Side-chain swaps in a minibinder against a bacterial flavin reductase family protein

The target, a flavin reductase family protein: MRTLRDALGRFATGVAVVTTTSPGGRRTGVTVNSFTAVSLDPALVLWCLSERAPSVPAFLRAGRFAVNVLAAGQADLSQRFARPAPDKFAGVETCLTPSGLPALAGALAFFACRTVTTYEAGDHRLFIGEVEHFQWQEGEPLVFHGGRYRELCTMDLAMDRIGA

The starting binder, 92 residues long: SEVEKILKKLFKMAEELKKELKLTDYQLDVLLDNADYAVRKFKKNFIKAVKEKDKKKIDEYAKFIINHGGNRPVFEGKADEIEKELKKVLLS

Predicted starting complex, target first:
């Protein structure tokens, strides 16, 4: 059967874990493949979460979030944050950052954001944030395509290429 | 605002329940998050139900708060008492 989800899955994405801290200091996080850049000036990013997700109220009330872009070796971390659980951070290595938002060790990029607005869009909620702090490192990304985790592959060029 | 007045009542009740039922910080956070979400999601319908003391709607909203996202088990054996107190505060 040819579903809408199958069609949407033709579009390869990265994988991110979006995190926040409650006013009481409790950490929460959720895996998404909906992260995208919106603007460079002001620096805006976007991600979406199902309205039924247990973490929607936490992200709304926190008013801030961090995006952790996952590396190729982090599929287990992606799976951990994709499932509901009372303490997804148990045993998870985090890094210190000025933001105080959970930064997942080994992630390719970290964007600490203030929530600018949200929008109800069908069965999901869209979060737009302004980036207040970011850091990144070199590495290969975790890729999601066709409902499966993938890695990048270098094209093998059979012919010499003249510099542009 | 009417949203802020309702939230203030709910948050005060939640802090009192924390002491009375010995809620963990986690349980309190989930309760506060879900209460805030419900009031803001339903907004004028929530406000109307509270102002009119509409028992049926208030029962539905209390259930929504305690159950959202499959979160009822977070409260363990305290969920029924929390739900009862939510209804009581919203009717008061």
């Amino acid at each position: 059967m040819r579903t809408l989800r199958d069609a949407l899955g033709r579009f390869a994405t990265g994988v991110a874990v979006v995190t926040t801290t409650s006013p009481g200091g409790r950490r929460t996080g959720v895996t998404v493949n909906s992260f995208t850049a919106v603007s460079l000036d002001p620096a805006l990013v976007l991600w979406c979460l199902s309205e039924r997700a247990p973490s929607v109220p936490a992200f709304l009330r926190a008013g801030r979030f961090a995006v952790n872009v996952l590396a190729a070796g982090q599929a287990d971390l992606s799976q951990r944050f994709a499932r509901p659980a009372p303490d997804k951070f148990a045993g998870v290595e985090t890094c210190l950052t000025p933001s105080g938002l959970p930064a997942l060790a080994g992630a390719l990029a970290f964007f600490a954001c203030r929530t600018v607005t949200t929008y109800e869009a069908g069965d999901h909620r869209l979060f737009i944030g302004e980036v207040e702090h970011f850091q990144w490192q070199e590495g290969e990304p975790l890729v999601f395509h066709g409902g499966r985790y993938r890695e990048l592959c270098t094209m093998d060029l059979a012919m010499d290429r003249i510099g542009a | 605002s009417e949203v802020e007045k309702i939230l203030k009542k709910l948050f005060k009740m939640a802090e009192e329940l924390k002491k009375e039922l010995k809620l963990t910080d986690y349980q309190l956070d989930v309760l506060l998050d879900n209460a805030d979400y419900a009031v803001r999601k339903f907004k004028k319908n929530f406000i109307k139900a509270v102002k009119e003391k509409d028992k049926k709607k208030i029962d539905e909203y209390a259930k929504f708060i305690i159950n959202h996202g499959g979160n009822r088990p977070v409260f363990e054996g305290k969920a029924d008492e929390i739900e009862k107190e939510l209804k009581k505060v919203l009717l008061s």

The site centred on a target helix carrying Val56, Pro57, Ala58, Leu60 and Arg61, with Ser22 and Arg26 on nearby strands and Glu51 in a loop. The binder faced it mainly with its second helix. All structures and outcomes here were computed, and no binding was tested in the laboratory. Each step made swaps in the template, the best binder up to that point.

Step 1. Leucine went in place of Asp29, which hydrogen-bonded to target Ser22 and lay against Arg26, and tryptophan in place of Tyr37, which rested on target Val56, Pro57 and Leu60. The variant came out far behind in the prediction, with no reliable placement on the target. Leucine cannot make that hydrogen bond, and tryptophan may have been too bulky.

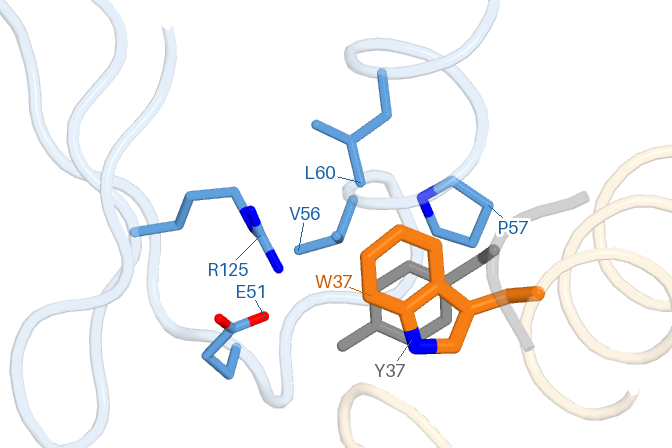
Tryptophan in place of Tyr37 near target Val56, Pro57 and Leu60, with the old side chain gray, the new orange and target residues blue. Only one of the repeated predictions is pictured each time, with dashes for its possible hydrogen bonds; the text follows the consensus of the predictions, so the two can differ.

Step 2. Tyrosine in place of Phe11, which grazed target Arg61, accompanied alanine in place of Gly69, a loop residue just reaching target Arg52 and Pro54. The prediction put the pair far behind, and the binding mode became uncertain. Such faint contacts explain little, though the loop may have needed glycine's backbone freedom.

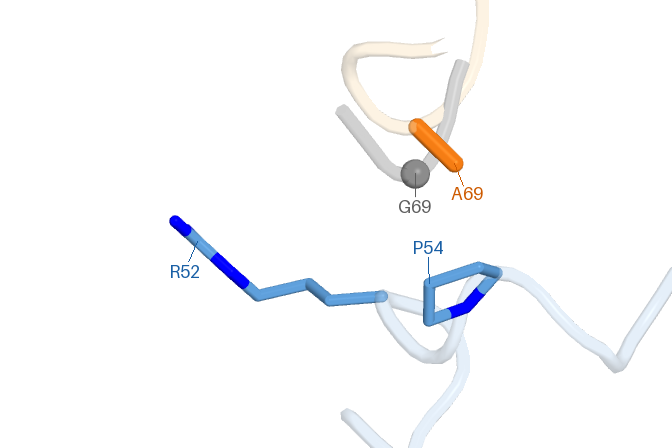
Alanine in place of Gly69, beside target Arg52 and Pro54.

Step 3. Glutamine was put in place of Asp33, which salt-bridged to target Arg61 and touched Pro57 and Ala58, and leucine in place of Gly69, near target Pro54. This variant fell far behind, without a dependable predicted complex. Losing the charge, crowding the loop, or both could have been responsible.

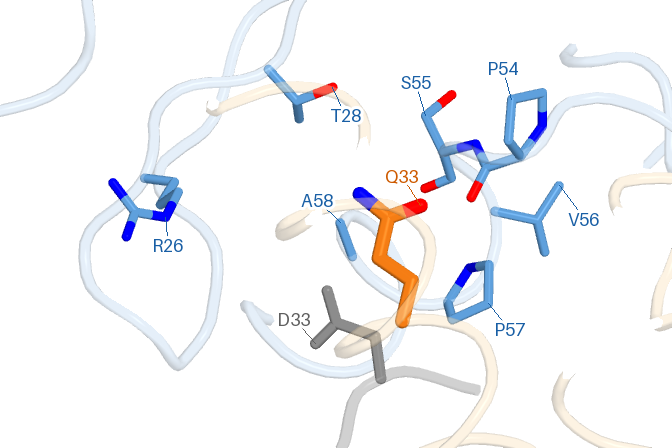
Glutamine in place of Asp33, with target Arg26, Pro57 and Ala58.

Step 4. The swaps were asparagine in place of Asp36, which leaned on target Arg61, and glutamine in place of Tyr37, on the target's Val56, Pro57 and Leu60 patch. They came out far behind in the prediction and left the docking unresolved. Glutamine probably covered that nonpolar patch poorly, while asparagine removed a negative charge beside an arginine.

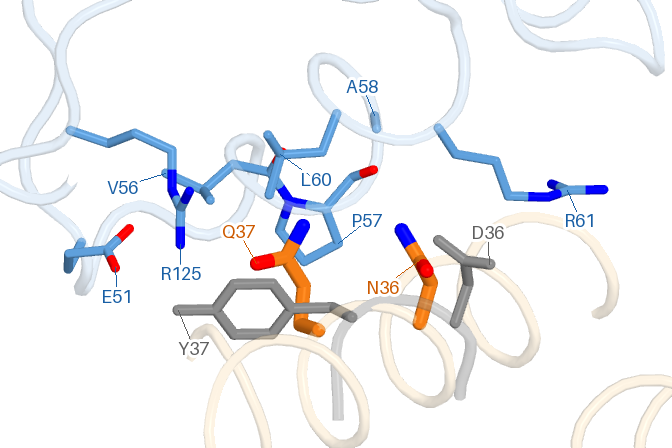
Glutamine in place of Tyr37 and asparagine in place of Asp36, overlaid on the template's pose near target Pro57, Leu60 and Arg61.

Step 5. Glutamate in place of Asp29, the partner of target Ser22 and Arg26, came with alanine in place of Leu32, which lay on target Arg61. The variant finished about level in the prediction, so the template stayed. Glu29 kept the hydrogen bond and added a salt bridge to Arg26. Ala32 hardly reached Arg61, and binder Lys41 lost its bridge to target Glu51. Gains and losses may have cancelled.

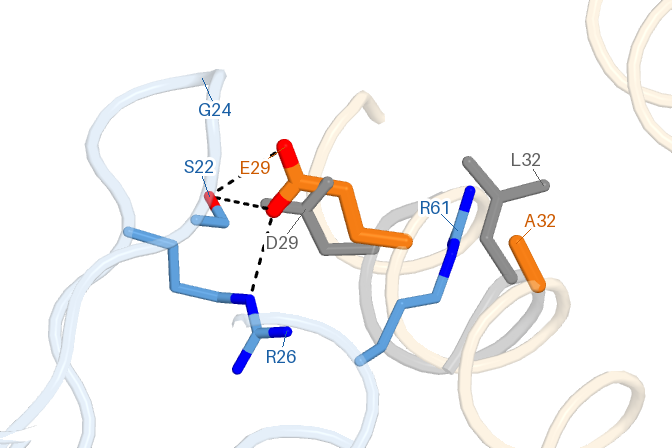
Glutamate in place of Asp29 and alanine in place of Leu32, with target Ser22, Arg26 and Arg61.

Step 6. Tyrosine went in place of Val30 and aspartate in place of Asn45, two residues without lasting target contacts. The variant came out ahead in the prediction and became the template. Tyr30 lay against target Arg26, and binder His68 gained a hydrogen bond to the backbone of target Ala53, while Asp45 stayed clear. Aromatic rings pack well against arginine, making Tyr30 the likelier contributor, though it was not tested alone.

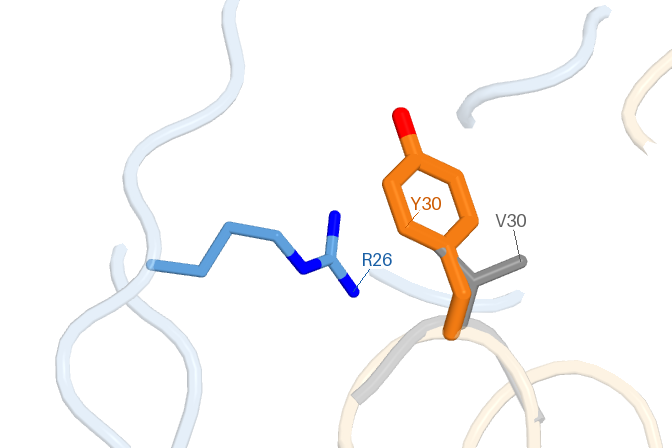
Tyrosine in place of Val30, beside target Arg26.

Step 7. This step put glycine in place of Leu32, threonine in place of Asp33 and alanine in place of Tyr37. Leu32 had touched target Arg61, Asp33 now bridged target Arg26 and Arg61, and Tyr37 both covered the nonpolar patch and hydrogen-bonded to target Glu51. The prediction left the variant far behind, with no trustworthy pose. Much of the interface's charge pairing and packing had presumably gone at once.

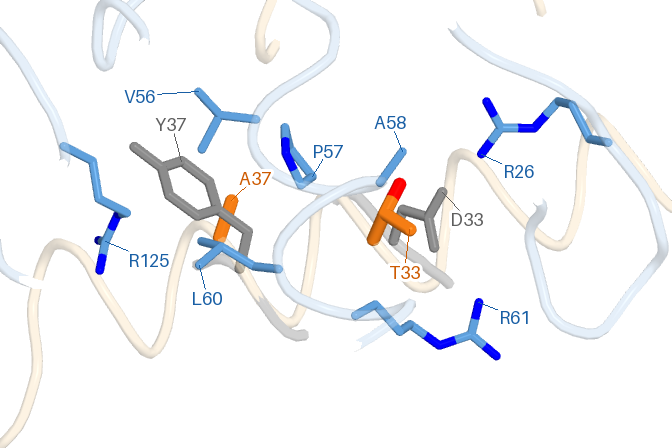
Threonine in place of Asp33 and alanine in place of Tyr37, overlaid on the template's pose near target Arg26, Pro57 and Arg61.

Step 8. Leucine in place of Asn34 was paired with glutamine in place of Asn71. The asparagines had only brushed target Pro57 and Pro54, respectively. The pair moved ahead in the prediction and was carried forward. Leu34 packed against Pro57 and Gln71 against Pro54, although binder Asp29 stopped packing against target Arg26. Leucine's nonpolar surface and glutamine's extra reach plausibly suited the proline rings.

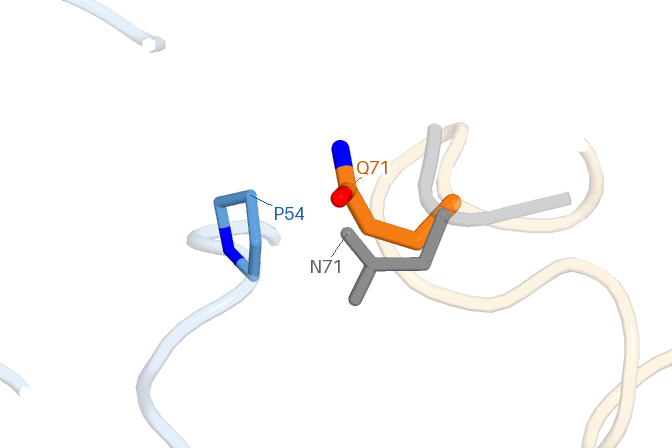
Glutamine in place of Asn71, beside target Pro54.

Step 9. Alanine went in place of Tyr26, asparagine in place of Tyr30 and glycine in place of Lys41. Both tyrosines had rested on target Arg26, and the lysine had bridged target Glu51 and Glu120. Far behind in the prediction, the variant had no settled position. The swaps probably weakened both ends of the binding helix.

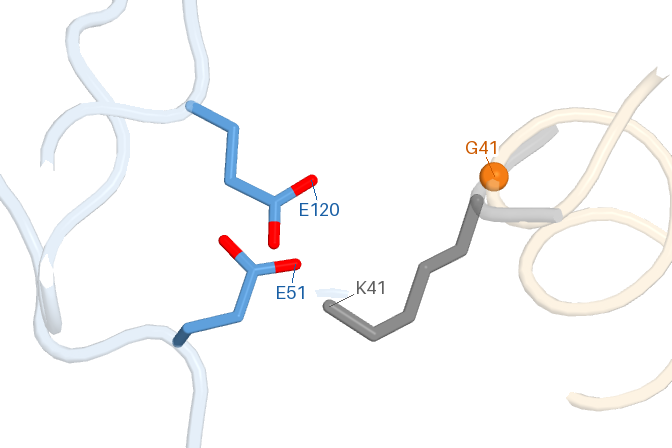
Glycine in place of Lys41, overlaid on the template's pose near target Glu51 and Glu120.

Step 10. Glutamine in place of Asp36, next to target Arg61, accompanied methionine in place of Tyr37, which touched target Glu51 and the nonpolar patch. The result was far behind in the prediction, its docking uncertain. Methionine is nonpolar but lacks tyrosine's ring and hydroxyl, which may have mattered, as may the lost charge at position 36.

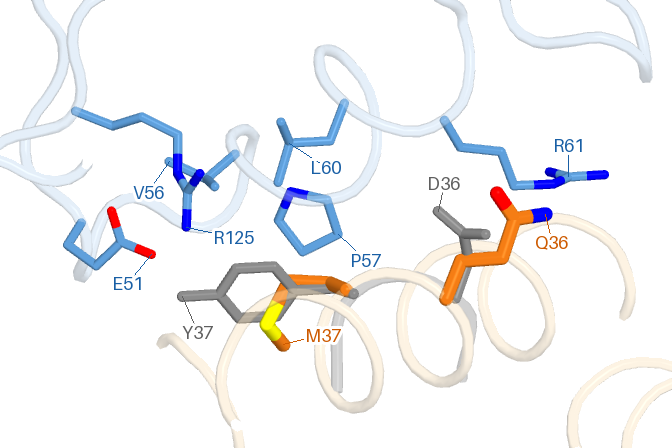
Methionine in place of Tyr37 and glutamine in place of Asp36, overlaid on the template's pose near target Glu51, Pro57 and Arg61.

Step 11. The swaps were glycine in place of Lys22, proline in place of Lys43 and glycine in place of Pro73, none of which had held a target contact. The variant came out ahead in the prediction and took over as template. The new residues also stayed off the target, so contacts did not explain the gain. An effect on the binder's fold or charge was possible.

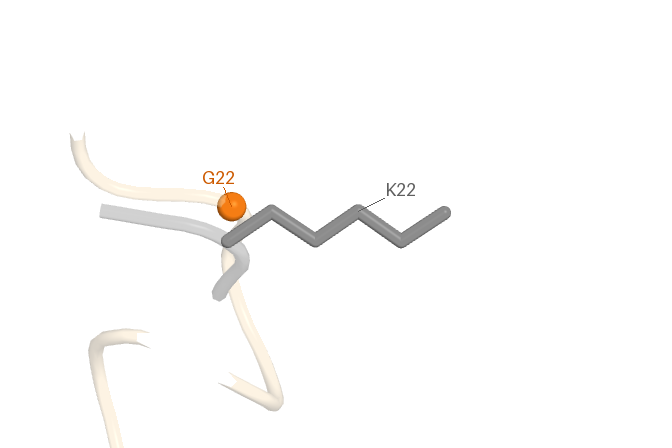
Glycine in place of Lys22, with no target residue near enough to be drawn.

Step 12. Glutamine went in place of Tyr30, which lay on target Arg26, and alanine in place of Asp33, which bridged target Arg26 and Arg61. The prediction placed this variant far behind. Gln30 hydrogen-bonded to Arg26, and Ala33 touched target Pro57 and Arg61. Binder Asp36 gained a salt bridge to Arg61 as Asp29 lost one, and Gln71 hydrogen-bonded to the backbone of target Pro54. These contacts apparently could not replace the ring and the central charge.

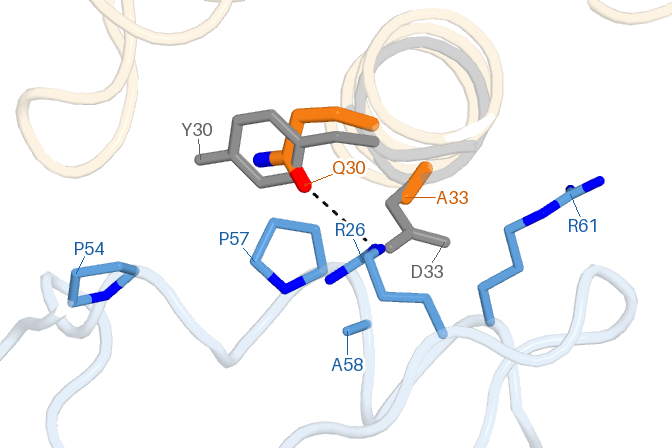
Alanine in place of Asp33 and glutamine in place of Tyr30, with target Arg26, Pro57 and Arg61.

Step 13. Arginine in place of Tyr26, which rested on target Arg26, joined asparagine in place of Asp33, the partner of both target arginines. The variant dropped far behind, and no convincing complex was predicted. Asparagine kept aspartate's shape without its charge, and the added arginine probably faced repulsion.

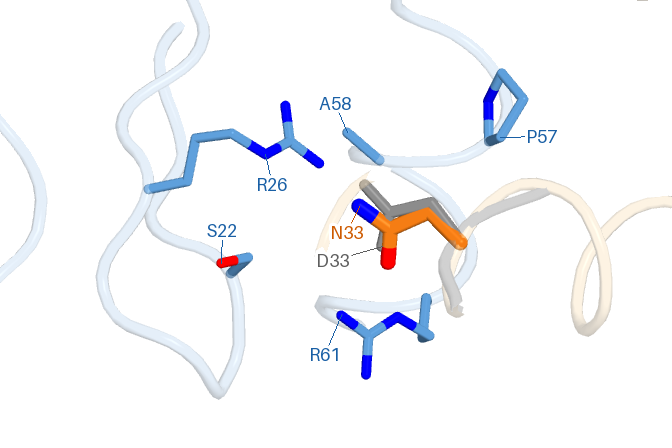
Asparagine in place of Asp33, overlaid on the template's pose near target Arg26 and Arg61.

Step 14. This step put glutamate in place of Tyr26, asparagine in place of Phe42 and phenylalanine in place of His68. Tyr26 had touched target Arg26, His68 target Pro57, and Phe42 nothing consistently. The variant came out behind in the prediction. Glu26 still lay against Arg26, Phe68 reached both Pro54 and Pro57, and Asn42 stayed clear. However, binder Asp29 lost its bridges to both arginines, and Lys41 its bridge to target Glu51, which may have outweighed the added packing.

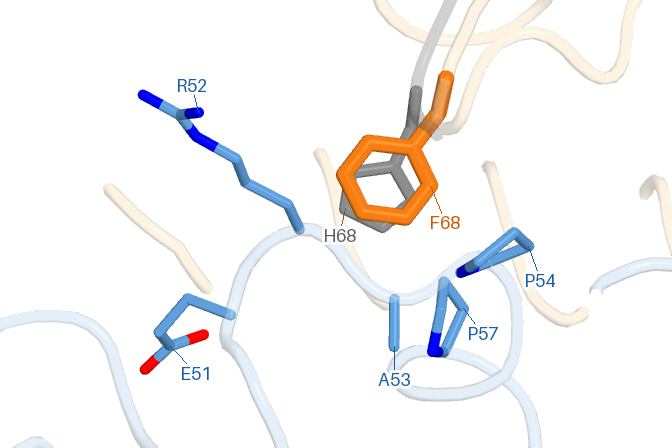
Phenylalanine in place of His68, near target Pro54 and Pro57.

Step 15. Asparagine went in place of Asp29 and tyrosine in place of Asp33. Each aspartate had bridged target Arg26 and Arg61, and Asp29 also hydrogen-bonded to target Ser22 and the Gly24 backbone. The variant ended far behind in the prediction, lacking a reliable pose. Both arginines had lost their salt-bridge partners, the likeliest cause.

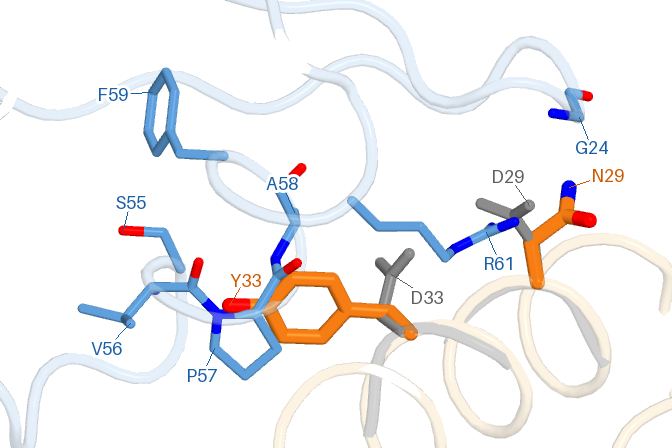
Tyrosine in place of Asp33 and asparagine in place of Asp29, overlaid on the template's pose near target Gly24, Pro57 and Arg61.

The best design was the template from step 11, which also carried the swaps of steps 6 and 8. It came out far ahead of the start in the prediction, with a confidently modelled interface.

Its sequence: SEVEKILKKLFKMAEELKKELGLTDYQLDYLLDLADYAVRKFPKDFIKAVKEKDKKKIDEYAKFIINHGGQRGVFEGKADEIEKELKKVLLS

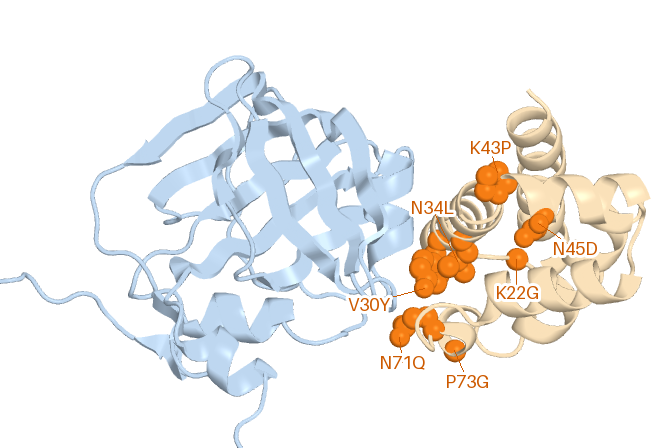
The final complex, with the target pale blue, the binder pale orange and side chains that differ from the start as orange spheres.

Since swaps always came in groups, the lessons for single positions were inferences. The predictions favored a binder helix that met target Arg26 and Arg61 with acidic side chains at positions 29 and 33, with Asp36 nearby, and laid Tyr26 and Tyr30 against target Arg26. They favored binder Tyr37 over target Val56, Pro57 and Leu60, within hydrogen-bonding reach of Glu51, and binder Lys41 opposite target Glu51 and Glu120. Binder Leu34 and His68 covered target Pro57, and Gln71 covered Pro54. Glutamate at 29 with alanine at 32 was tolerated. The changes to avoid were neutralizing Asp29, Asp33 or Asp36, replacing any of the three tyrosines, or enlarging Gly69, since every variant that did so came out behind in the prediction.